Antibody variants against the MTTase N-terminal domain

The target is the MTTase N-terminal domain of tRNA-2-methylthio-N(6)-dimethylallyladenosine synthase from Desulforamulus reducens.

Target sequence: KLYLIQSFGCQMNERDAESLAGMLEDLGYCPTSAQEEADIILLNTCCVRETAESKVFGLLGRLRKLKVAKPDLILGVCGCMSQQEDAAKRIRRSFPFVDLIFGTHNIHELPRMIHQVQE

Starting antibody Fv, numbered sequentially along each of VH and VL: VH: QVQLVQSGAEVKKPGASVKVSCKASGYTFTDIEINWVRQAPGQGLEWMGWIHPWDGETDYAQKVQGRVTMTADTSTSTAYMDLRSLRSDDTAVYYCARQYYSVVSEYLDVWGQGTTVTVSS VL: DIVMTQTPLSLSVTPGQPASISCKSSQSLFYYDGKNYLYWYLQKPGQPPQLLIYEASNRFSGVPDRFSGSGSGTDFTLKISRVEAEDVGIYYCMQDLETPNTFGQGTKVEIK

In silico complex, binder last:
Amino acid sequence: KLYLIQSFGCQMNERDAESLAGMLEDLGYCPTSAQEEADIILLNTCCVRETAESKVFGLLGRLRKLKVAKPDLILGVCGCMSQQEDAAKRIRRSFPFVDLIFGTHNIHELPRMIHQVQE
Amino acid sequence: QVQLVQSGAEVKKPGASVKVSCKASGYTFTDIEINWVRQAPGQGLEWMGWIHPWDGETDYAQKVQGRVTMTADTSTSTAYMDLRSLRSDDTAVYYCARQYYSVVSEYLDVWGQGTTVTVSS
Amino acid sequence: DIVMTQTPLSLSVTPGQPASISCKSSQSLFYYDGKNYLYWYLQKPGQPPQLLIYEASNRFSGVPDRFSGSGSGTDFTLKISRVEAEDVGIYYCMQDLETPNTFGQGTKVEIK
Repeated sequence: KLYLIQSFGCQMNERDAESLAGMLEDLGYCPTSAQEEADIILLNTCCVRETAESKVFGLLGRLRKLKVAKPDLILGVCGCMSQQEDAAKRIRRSFPFVDLIFGTHNIHELPRMIHQVQE
Repeated sequence: QVQLVQSGAEVKKPGASVKVSCKASGYTFTDIEINWVRQAPGQGLEWMGWIHPWDGETDYAQKVQGRVTMTADTSTSTAYMDLRSLRSDDTAVYYCARQYYSVVSEYLDVWGQGTTVTVSS
Repeated sequence: DIVMTQTPLSLSVTPGQPASISCKSSQSLFYYDGKNYLYWYLQKPGQPPQLLIYEASNRFSGVPDRFSGSGSGTDFTLKISRVEAEDVGIYYCMQDLETPNTFGQGTKVEIK
């Protein structure tokens, strides 16, 4: 099983990316740099307003196509963007193929959330 | 006004390469991926691939995999498609088009004017 | 790859009369996000393709209301309620459910 974490916006999400990677590795996932190889992809967002909406929506559209080809792929959006209630609601409503949406407060929940999606 | 302006026509011999440019204006170049589509004379449209200028990620059609490189220069807002080892069946008009995404819709909304590439011996 | 099949491949239409073009896909273009990833383009002589209909039934900005799209799943239709001289060209359907994006063969529309 392979994972990919893509971080957006800024380097201050690096600690969160390391925590997410550690949890995924504890579940038996290994890192990959190739989106098409991954069994789980997490988009780790930093800031919503500047970078984020067009780039995140474009990437989600691209990842939708990947998930069509690979239905068992787990997609998650996390970080600062997912912490904001309005942004999280819009993602859930418009991109129902995203399996996991969680903020920085809920990083420790990742193993449980993955288990729920797989069932 | 959103525009994609492409480089001019090219005549090449088999085995050569061609690099077509697509200069974007009127929007934030790094926000939106650029697709490349070609049309052989008297034929329909064939998707070749896309590039996202922000991260440089690409996806290429299998038919051209290994012969094509798509790049983007963010300082000039210009996307490039480099097709190598040209064959006569690469003769076509090559178009760039941007893929627009919003929270409610996605589509290819703006196309370049096309670049005719002729491959003949 | 998803195969897109258009019928007819050619239409000759009396000005002011309706036209209808069928597009069938080899697999469903409906995704559980509620959308059909089907698009219609017109390529006028000497011009690049221009978008008419996105996601099966939505008219793109500036497209006259005589153009309408319908259908779901594998069967889609483009209708022109009253064909005008400016509507001459080749119409393509395209799927964007998955890469590679694929196009129908095109339907050439001419005025009688």

Every structure and binding effect that follows is a computer prediction, not a measurement.

1. We begin with VH D55Y: predicted binding holds about steady versus the starting design, our running best. The aspartate forms a salt bridge with target R62, whereas the tyrosine rests against target L59, and VH E57 gains a hydrogen bond to target Q35. The new contacts plausibly offset the lost charge pair. The change is not kept.

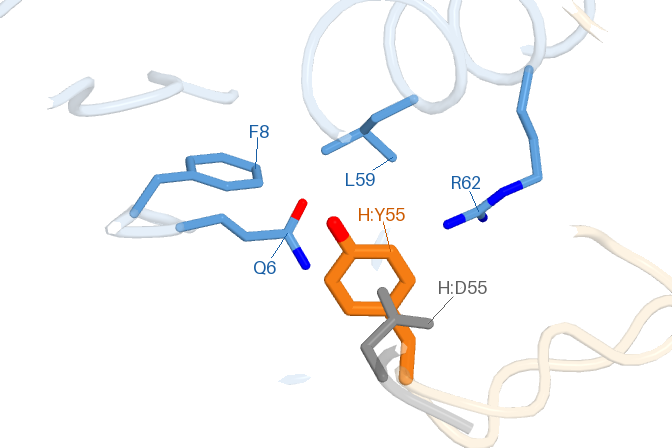
VH D55Y beside target Q6, F8, L59 and R62, with the old side chain gray, the new one orange and target residues blue. Dashes in these pictures mark polar contacts in a single prediction; a bond that most other predictions lack is treated as absent in the text.

2. Next we model VL Y37A with VL N101Y, and the pair appears to impair binding severely. VL Y37 lies against target R64 and hydrogen-bonds to it, while VL N101 has no steady contact. The variant cannot be placed reliably, so its contacts are unknown, but alanine has neither tyrosine's ring nor its hydroxyl to offer the arginine. We keep neither change.

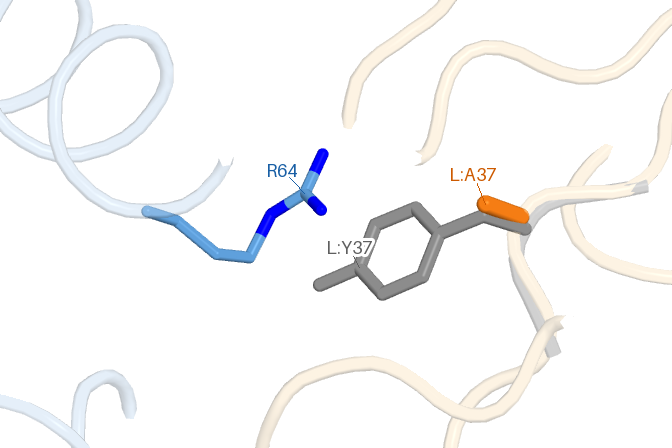
VL Y37A near target R64, overlaid on the earlier design's pose.

3. Consider VH D31I with VL Y31S. Relative to the running best, predicted affinity is lowered, and both are dropped. Originally, VH D31 touches target S54, and VL Y31 spans target R64, V68 and F97. Serine is probably too small to cover that patch, but the new arrangement is uncertain and either change could be responsible.

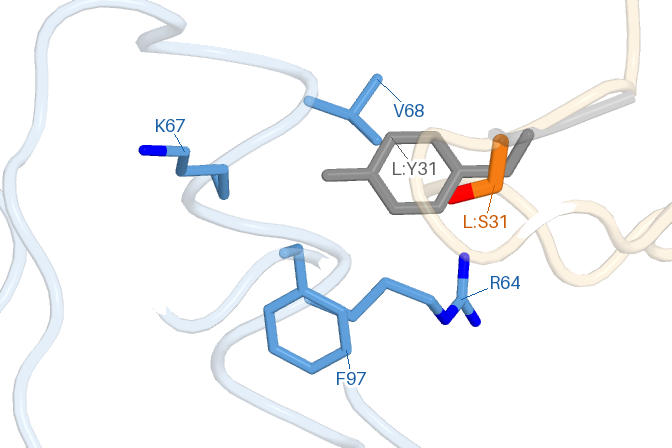
VL Y31S with target R64, K67, V68 and F97.

4. Under the variant combining VH E106H and VL Y37A, interaction with the target is expected to be strongly disfavoured. Both original residues hold target R64, the glutamate through a salt bridge. No dependable structure emerges, though losing the negative charge and the tyrosine together would likely leave that arginine poorly held. The running best stands.

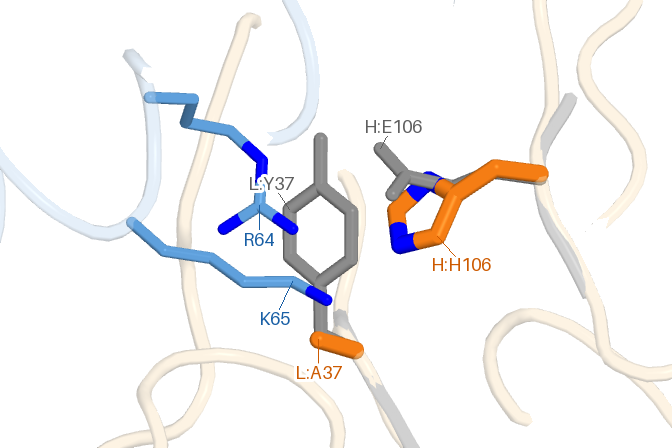
VH E106H and VL Y37A near target R64 and K65, overlaid on the earlier design's pose.

5. For VL Y32F with VL L97E, the prediction is a binder far looser than the running best. VL Y32 sits against target P96 and F97; VL L97 touches target V68 and hydrogen-bonds through its backbone to target R64. A charged glutamate may suit the nonpolar valine poorly, but without a trustworthy model we cannot separate that from the lost tyrosine hydroxyl. Both changes are discarded.

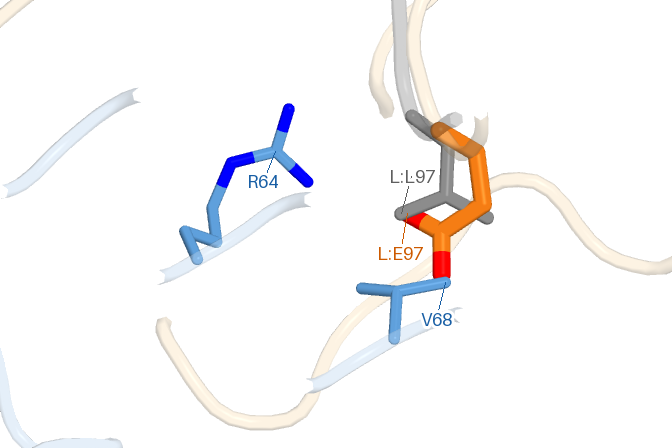
VL L97E beside target R64 and V68.

6. VL Y32Q with VL D96S: computed binding deteriorates versus the running best, which stays in place. The changes remove the ring that meets target P96 and F97 and the charge that pairs with target K65. Either loss could matter. The variant's placement is unclear, so we cannot tell whether the backbone hydrogen bond from VL position 96 to target R64 survives.

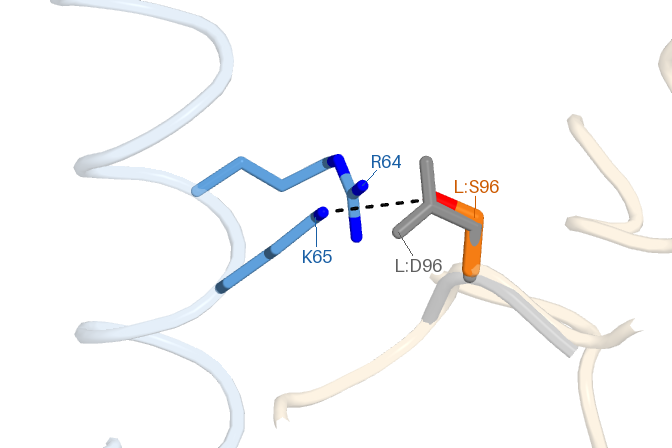
VL D96S beside target R64 and K65.

7. What is modeled here is VH W50Q with VL E98Y, and it appears to leave binding roughly unaffected. The tryptophan leans on target R62, whereas glutamine only grazes target R62 and K65. The new tyrosine makes fuller contact with target V68 than glutamate does, but VL L97 loses its backbone hydrogen bond to target R64. Gains and losses may cancel, and neither change is retained.

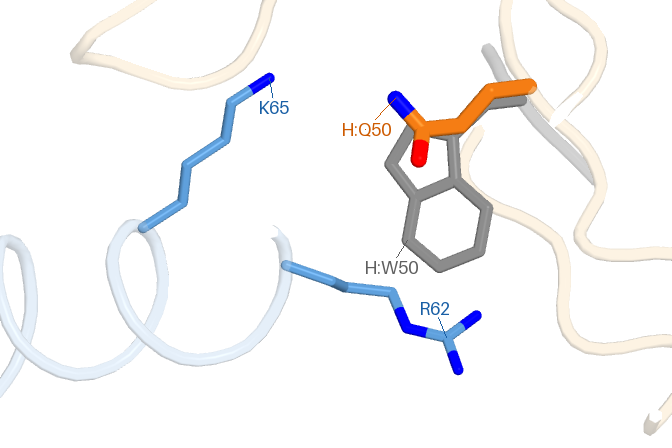
VH W50Q with target R62 and K65.

8. Take VL Y31F with VL T99E. Predicted affinity falls below that of the running best, so we leave both behind. Phenylalanine retains the ring that meets target R64, V68 and F97, and glutamate replaces a threonine that only brushes target K65. Those contacts do not explain the decline, and the new ones cannot be reliably assigned.

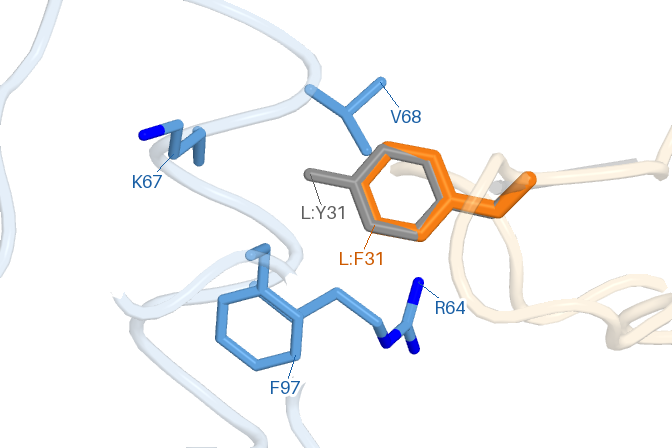
VL Y31F with target R64, K67, V68 and F97.

9. With VH E106W and VL D96Y, the modeled interaction is heavily disfavoured. The original acids form salt bridges with target R64 and K65, respectively. Bulky neutral rings cannot replace those charges and might crowd the site, although no convincing bound structure is available to check this. The starting design remains the running best.

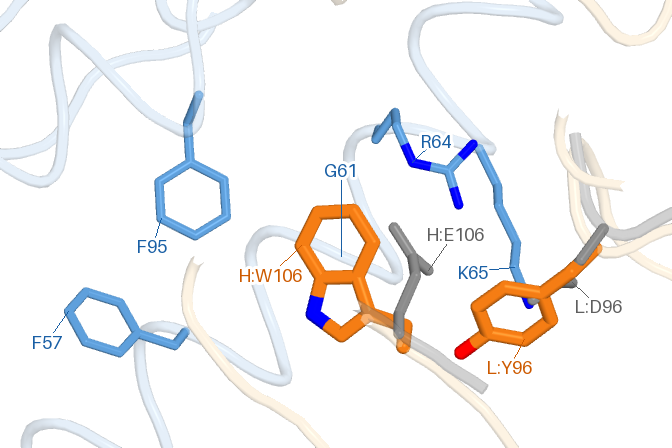
VH E106W and VL D96Y among target F57, G61, R64, K65 and F95.

10. For VH V103E, the computed outcome is a binder likely tighter than the running best. Valine touches target F57 and makes a backbone hydrogen bond to target S94. Glutamate still engages both residues and adds salt bridges to target R90 and R93. Its carbon chain seems to preserve the packing while its charged tip reaches the arginines. This variant becomes the running best.

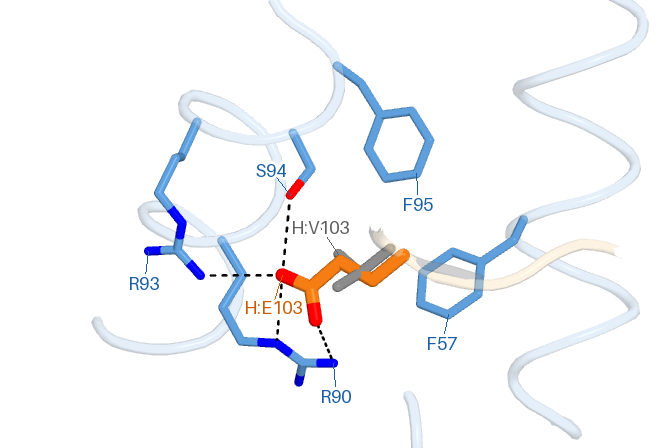
VH V103E among target F57, R90, R93, S94 and F95.

11. VH H52D with VL N101Y: predicted binding improves over the running best. The histidine by now only skims target R62, whereas aspartate forms salt bridges with target K55 and R62. Tyrosine, replacing an asparagine with no steady contact, lies along target K65 and hydrogen-bonds to it. VH Y101 and E106 also gain polar contacts with that lysine, and the VH T30 backbone bonds to target K55, though VH Y101 leaves target F57. Both changes carry forward, with their separate contributions unknown. The result also suggests that VL Y37A is the likelier problem in variant 2.

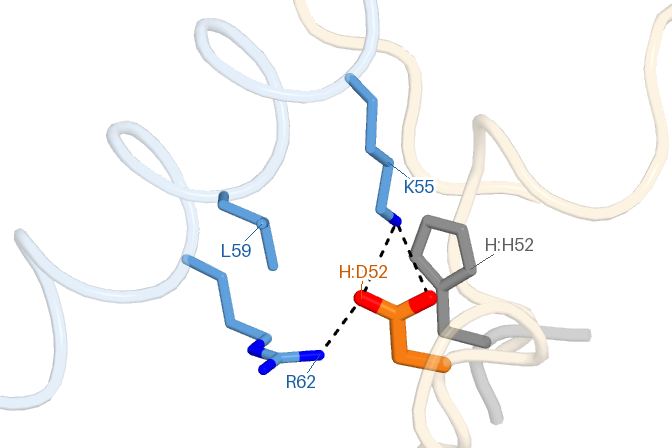
VH H52D beside target K55, L59 and R62.

12. Now we model VL Y32K with VL E98V, which together appear to enhance binding. Lysine keeps the tyrosine's contact with target F97, so a ring seems dispensable there. Valine settles against target V68 and A69, which glutamate hardly reaches, plausibly a better match for that nonpolar surface. Elsewhere, VH W54 meets target L59, and hydrogen bonds form from the VH D31 backbone to target K55 and from VH Q99 to target K65. Both changes join the running best, though neither can be credited alone.

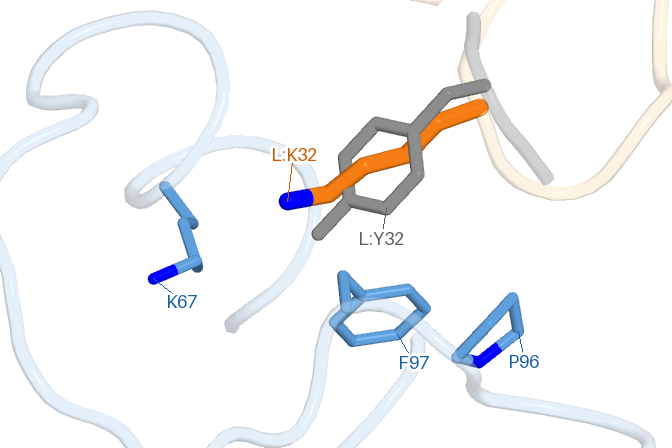
VL Y32K near target K67, P96 and F97.

13. Consider VL Y31L. Relative to the running best, computed affinity is lowered. Leucine still touches target R64 and V68 but loses target F97. VL K32 gains contact with target P96, including a hydrogen bond to its backbone, yet VH D31 and Q99 lose their new hydrogen bonds, and VH Y101 no longer rests against target K65. Tyrosine's greater reach may help seat the wider interface, and we keep it.

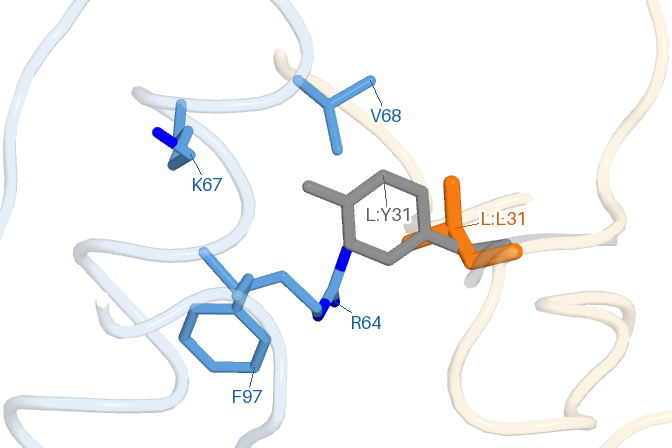
VL Y31L with target R64, K67, V68 and F97.

14. Under the VH E57R variant, the interaction is predicted to be essentially unaffected. Glutamate touches target Q35 and R62 but sits near the like charge of target E36. Arginine removes that mismatch, keeps the target Q35 contact and hydrogen-bonds to the backbone of target S33. VH E33 gains a salt bridge with target R62, which VH Y101 now touches too. However, VH T30 and D31 lose their backbone bonds to target K55, and VH W54 leaves target L59. The trade seems even, and the change is not kept.

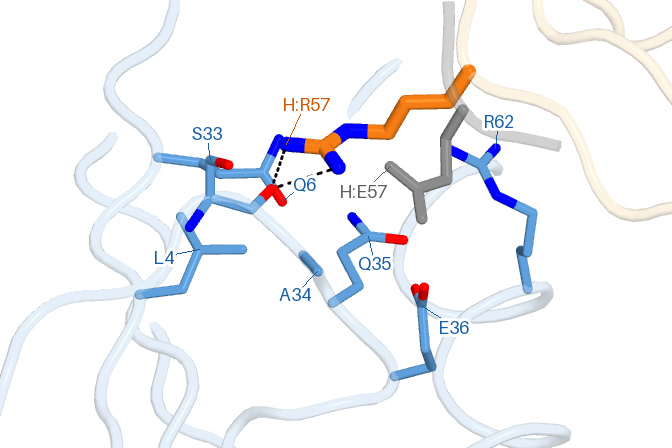
VH E57R near target S33, Q35, E36 and R62.

The best design overall is variant 12, carrying VH H52D and V103E with VL Y32K, E98V and N101Y. It is predicted to bind far better than the start, with a confidently modeled interface.

Final sequence: VH: QVQLVQSGAEVKKPGASVKVSCKASGYTFTDIEINWVRQAPGQGLEWMGWIDPWDGETDYAQKVQGRVTMTADTSTSTAYMDLRSLRSDDTAVYYCARQYYSEVSEYLDVWGQGTTVTVSS VL: DIVMTQTPLSLSVTPGQPASISCKSSQSLFYKDGKNYLYWYLQKPGQPPQLLIYEASNRFSGVPDRFSGSGSGTDFTLKISRVEAEDVGIYYCMQDLVTPYTFGQGTKVEIK

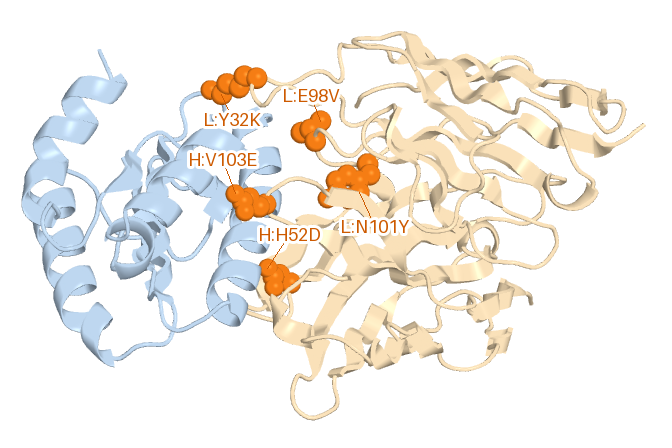
The final complex, with the target pale blue, the binder pale orange and side chains that differ from the start as orange spheres.

So what does this target want? The predictions favour acids facing its positively charged helices: VH D52 for target K55 and R62, VH E103 for target R90, VH E106 for target R64 and K65, and VL D96 for target K65. They also favour tyrosines at VL 37 and 101, which both flank and hydrogen-bond to target R64 and K65, respectively.

Around target V68, A69 and F97, the favoured arrangement is tyrosine at VL 31 with nonpolar side chains at VL 97 and 98. VH W54 covers target F8 and L59, though no variant tests it. VH 50, 55 and 57 appear more tolerant, and VL 32 accepts lysine.

The predictions argue against shrinking VL Y31 or Y37, replacing the acids that face target R64 and K65, or putting an acid at VL 97. Apart from VL Y31, those cautions rest entirely on paired changes.